User: The target is a bacterial DUF3768 domain-containing protein.

Target sequence: MHDENATQMAALNGQARRSFDGCRVVITQGIQALGEASISSVLSAVRQFDAFTCDNDPFGEQDFGQITHDGHSIFWKFDYYDLDFTMHSPDPSDPSVTARILTVMLAEEY

Starting minibinder: GRVREIVRRASFEEIIRVLERLLKRRDAIAKAQFLPGDILVLRVRIGNFRLTFILREPLSEEEKELIRELAEEVRR

Model: All structures and binding outcomes here are computed predictions, with no affinity measurements behind them.

User: What does I54V do in the binder's fourth strand?

Model: The starting binder has no reliable placement on the target, so I54 has no assignable partners. The variant ranks lower. Valine is one carbon smaller, but the placement remains uncertain and offers no explanation.

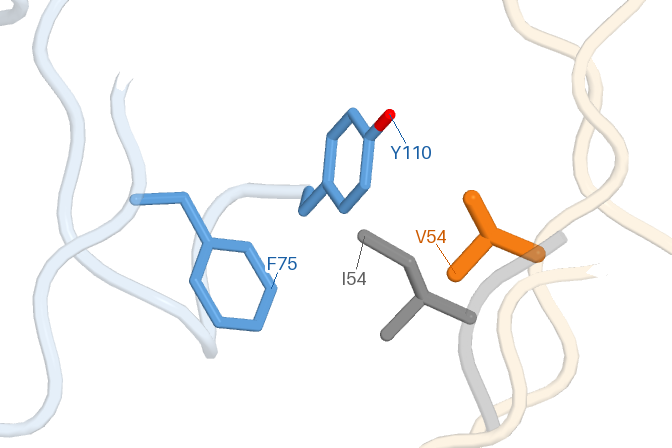
I54V near target F75 and Y110, with the old side chain gray, the new one orange and target residues blue. Each close-up shows one of several predicted models, with close polar atoms joined by dashes; some don't hold up in repeat predictions, and the text doesn't count them.

User: What about changing three arginines with R43M, R50L and R56K?

Model: These sit in the third and fourth strands, with unknown partners. Computed binding goes down. Two positive charges disappear, but without a settled pose their role is unclear.

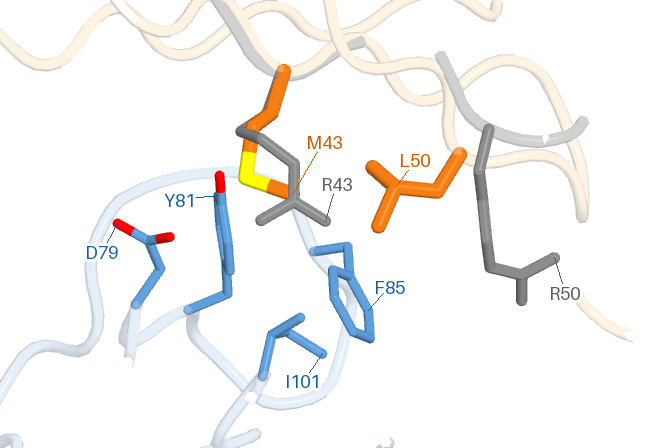
R43M and R50L near target D79, Y81, F85 and I101, with the old binder overlaid on the new pose.

User: And R45G, I54V and R56L together?

Model: The original residues lie in those same strands, also without defined contacts. The combination is predicted to destabilize the complex. Docking stays ambiguous, and no single change can be blamed.

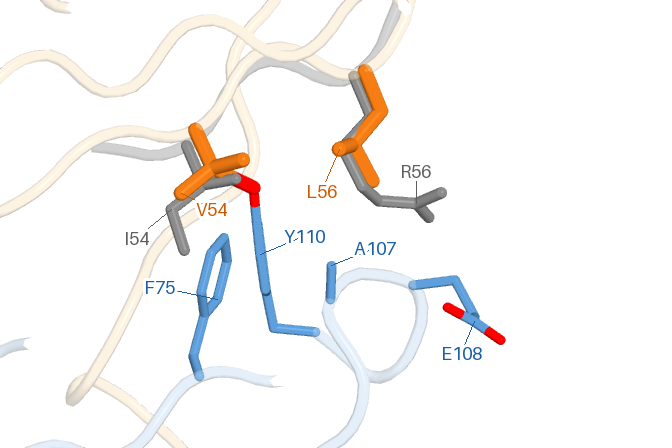
R56L and I54V with target F75, A107, E108 and Y110.

User: How does R43I fare alone?

Model: What binder R43 touches from the third strand is unresolved. This variant is expected to be a weaker binder. A branched hydrocarbon replaces a flexible, charged side chain, and no dependable pose emerges.

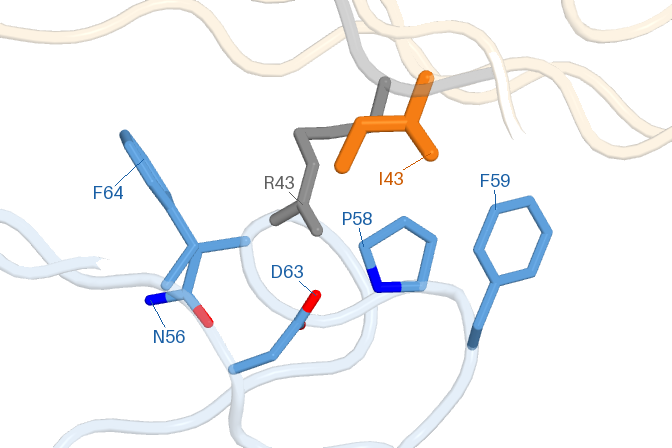
R43I with target N56, P58, F59, D63 and F64.

User: What happens with R2E, R43K and V44T?

Model: Binder R2 is in a loop and the other two are in the third strand, none with established partners. The variant ranks lower. It reverses one charge and makes a strand position more polar, but has no trustworthy interface to interpret.

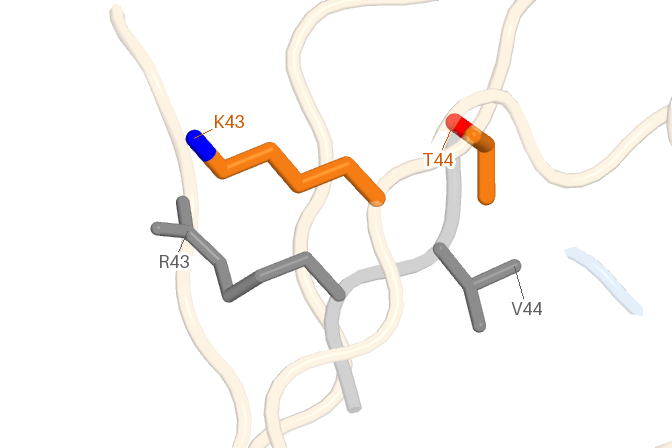
R43K and V44T, with the old binder overlaid on the new pose and no target residue near enough to draw.

User: How about V3T, R9Y and L35I?

Model: These affect the opening loop, first strand and second strand, where contacts are likewise undetermined. Computed binding goes down, for reasons the still uncertain placement cannot reveal.

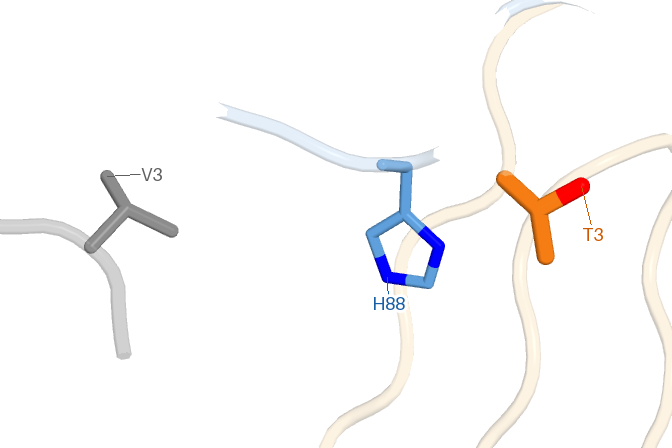
V3T near target H88, with the old binder overlaid on the new pose.

User: What do L35Q, R43E and R45Y do?

Model: None of these second- and third-strand residues has a known partner. The changes are predicted to destabilize the complex. The pose remains unresolved, and the starting binder is still the parent sequence.

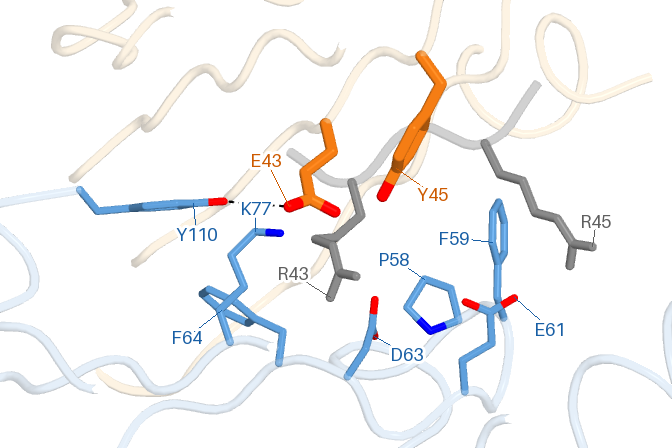
R43E and R45Y with target residues including F59, E61, D63 and K77.

User: And I6M, V7L and R43K?

Model: Binder I6 and V7 are first-strand neighbors and, like R43, have no defined contacts. This variant ranks higher and becomes the parent sequence.

A credible pose now appears. Binder M6 rests against target D79 and Y81, while L7 meets target K77, M105 and Y110. Binder K43 lies against target F59 and forms a salt bridge with D63. Better nonpolar contact along the first strand may anchor the binder, though this variant alone cannot separate the three changes.

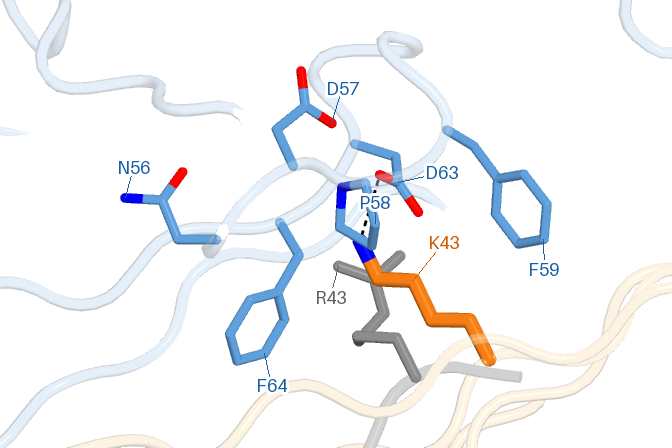
R43K with target residues including P58, F59, D63 and F64.

User: What follows from R2W, I39T and N48Q?

Model: Binder R2 grazes target F85, and I39, in the third strand, sits against target F75. The binder's loop residue N48 hydrogen-bonds to the target's P90 backbone and contacts P92. Computed binding is about unchanged, so the parent sequence stays.

Binder W2 gains contact with target Y81, but T39 only brushes F75, and Q48 only skims the target around P90. Gains and losses, including some elsewhere, may cancel.

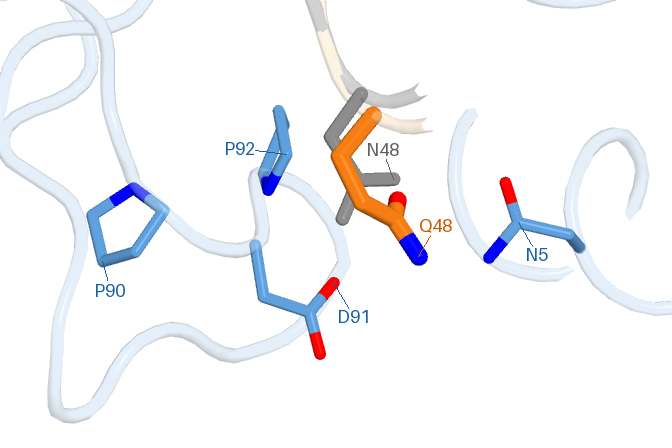
N48Q with target N5, P90, D91 and P92.

User: What if K43R restores the arginine?

Model: Binder K43 touches target F59 and pairs with D63. The variant ranks about level and is not kept. Arginine preserves both interactions, although binder L35 loses contact with target F64. Either positive side chain seems adequate in this pose.

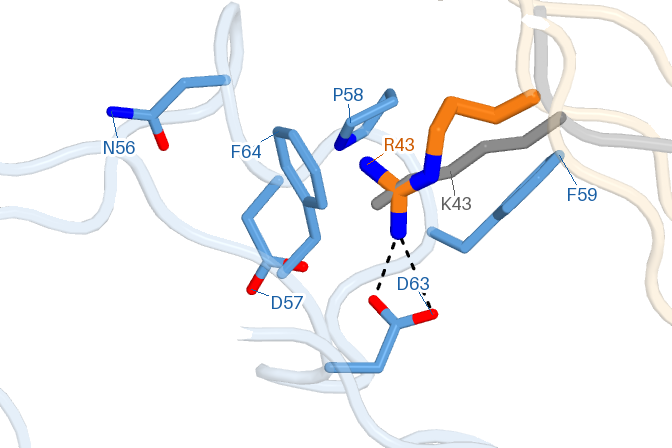
K43R with target residues including P58, F59, D63 and F64.

User: And restoring the valine with L7V?

Model: Binder L7 nestles against target K77, M105 and Y110. Computed binding goes down sharply, and the binder no longer has a reliable placement. Valine is shorter and branches nearer the backbone, so it probably cannot reach across this patch. This single reversal points to V7L as central to the earlier gain, and leucine stays.

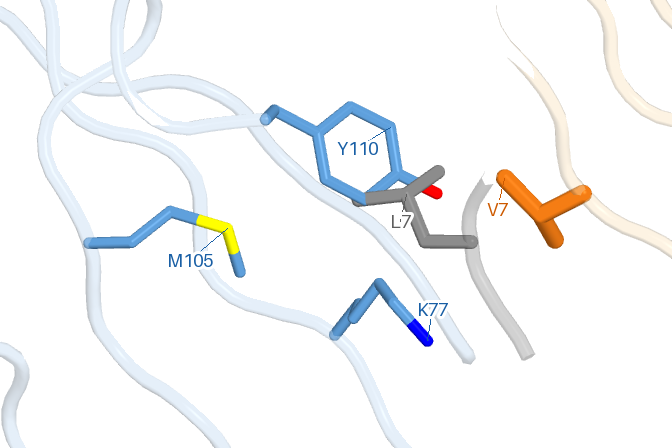
L7V with target K77, M105 and Y110.

User: What about M6I, R17E and K43R?

Model: Binder M6 contacts target D79 and Y81, and K43 contacts target F59 and D63. R17, in the binder's first helix, has no persistent partner. Together the changes are predicted to stabilize the complex, and all three enter the parent sequence.

Binder I6 now lies against target K77, T103 and M105, R43 keeps the lysine's partners, and E17 makes no lasting contact. Binder L35 gains target F75, while R50 loses a hydrogen bond to target N5. Isoleucine's preference for strands may help, but its effect cannot be separated from the charge reversal at position 17.

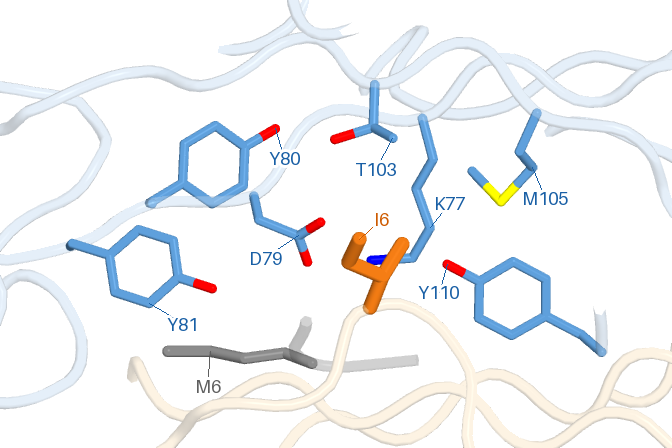
M6I with target residues including K77, D79, Y81, T103 and M105.

User: What does Q33H do?

Model: Binder Q33, in the second strand, rests against target N56. The variant is expected to be a much stronger binder and becomes the parent sequence.

H33 hydrogen-bonds to the target's N56 backbone and fits against P58 and F64. Histidine's compact ring offers both a polar nitrogen and a flat face, which plausibly suits a backbone group beside nonpolar rings.

The pose also shifts. Binder R2 gains a backbone-to-backbone hydrogen bond with target T86, and V3 meets target M87. In exchange, binder I6 loses target T103, L7 loses target F75 and K77, and E5 approaches the similarly charged target D79. The benefit may therefore reflect the whole rearrangement.

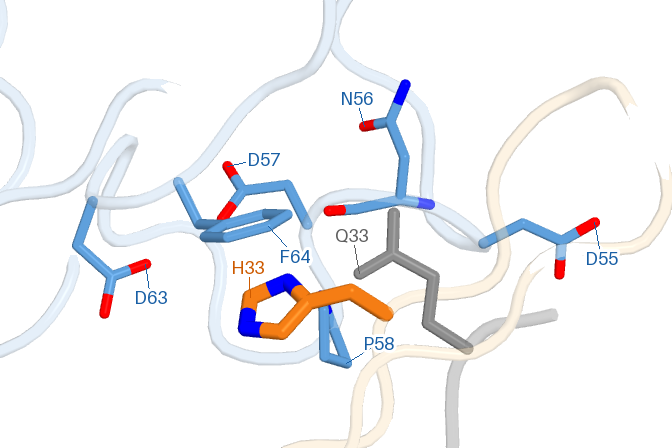
Q33H with target residues including N56, P58 and F64.

User: How does N48G compare?

Model: In the current pose, binder N48 contacts target M87 and hydrogen-bonds to the H88 backbone. The variant ranks lower, so asparagine stays.

Glycine makes no lasting contact, and the backbone bond between binder R2 and target T86 disappears. Binder R43 gains a bond to the target's D63 backbone but also comes against positively charged K77. The asparagine side chain probably helps hold the binder against the target's T86 to H88 loop.

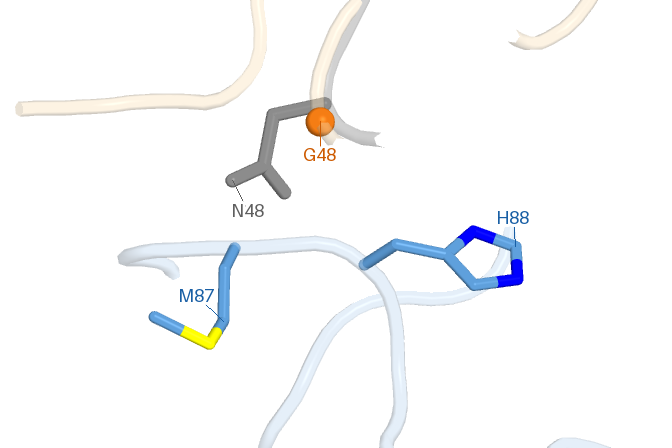
N48G with target M87 and H88.

User: What happens with E5D, I29T and L35I?

Model: Binder E5, in the first strand, forms a salt bridge with target K77 near D79. In the second strand, I29 touches target F59, and L35 touches target F64, Q66 and F75. The set is predicted to destabilize the complex greatly and is dropped.

D5 has no steady partner and I35 loses Q66, while T29 still touches F59. The binder shifts, gaining contacts around target D55, N56 and P58 but losing the T86 backbone bond and binder K31's salt bridges to target E61 and D63. Shorter reach at position 5 or altered branching at 35 could contribute, though no change is tested alone.

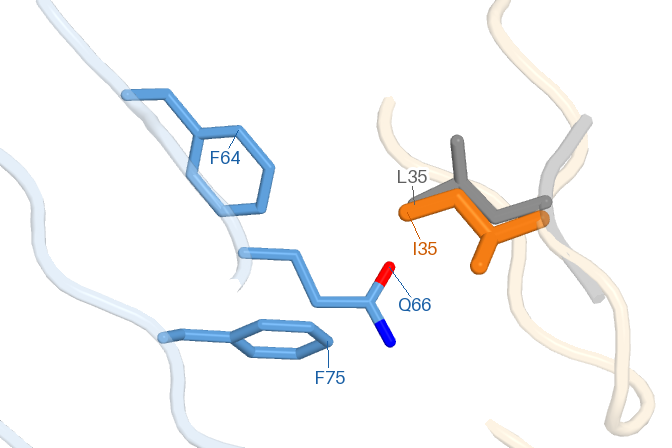
L35I near target F64, Q66 and F75, with the old binder overlaid on the new pose.

User: And a different ring, with H33Y?

Model: Binder H33 bonds to the target's N56 backbone and lies against P58 and F64. Computed binding goes down steeply, so histidine remains.

Tyrosine keeps the bond and P58 and adds packing against target D55 and N56, but loses F64. The pose moves, and despite some new contacts, binder R2 loses its bond to target T86 and K31 its salt bridge to target E61. The larger ring probably cannot fit without displacing other parts of the interface.

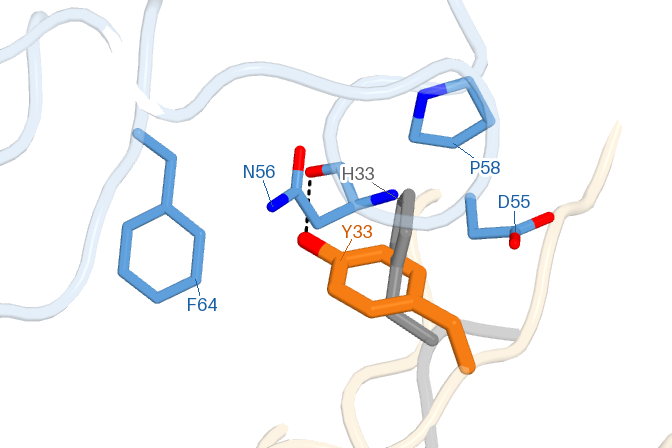
H33Y near target D55, N56, P58 and F64, with the old binder overlaid on the new pose.

User: What about K31T, F34V and R45L?

Model: In the binder's second strand, K31 contacts target F59 and pairs with E61 and D63, while F34 rests on target D55 and shares a backbone hydrogen bond with it. Binder R45 touches and hydrogen-bonds to target H88. This variant is expected to be a weaker binder and is not carried forward.

T31 contacts target P58 and F59 without the salt bridges, L45 touches H88 without the hydrogen bond, and V34 keeps both D55 interactions. Losing those polar side-chain interactions is a plausible cause, although contacts also change elsewhere and the three effects cannot be separated.

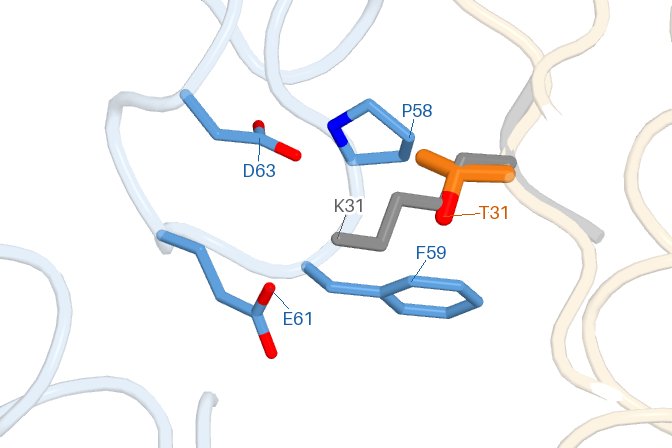
K31T with target P58, F59, E61 and D63.

User: Which sequence comes out best overall?

Model: It carries V7L, R17E and Q33H, with positions 6 and 43 back at their starting residues. It ranks far higher than the start and has a confidently predicted interface.

Final sequence: GRVREILRRASFEEIIEVLERLLKRRDAIAKAHFLPGDILVLRVRIGNFRLTFILREPLSEEEKELIRELAEEVRR

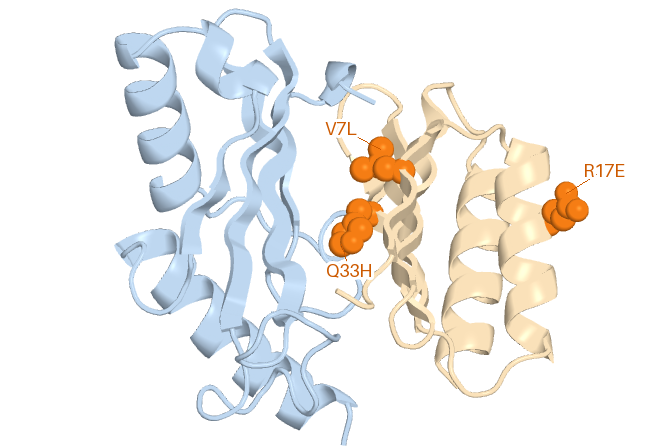
The whole final complex, with the target pale blue, the binder pale orange and side chains that differ from the start as orange spheres.

User: What does this target want from a binder?

Model: The predictions most clearly favor leucine at binder position 7, reaching target Y110, and histidine at 33, combining a bond to the target's N56 backbone with contact to P58 and F64. They also favor asparagine over glycine at 48, beside target M87 and H88. At 43, a positive side chain pairs with target D63, with lysine and arginine comparable in the earlier pose.

Grouped changes give less certain support for keeping binder E5 opposite target K77, K31 opposite target E61 and D63, L35 against target F64 and F75, and R45 at target H88. The final model also pairs binder R43 and R50 with target D79, and bonds the backbones of binder R2 and F34 to target T86 and D55, respectively.

The predictions argue against shortening position 7 to valine, enlarging 33 to tyrosine, removing the side chain at 48 and, more tentatively, stripping positive charges that face the target's acidic residues.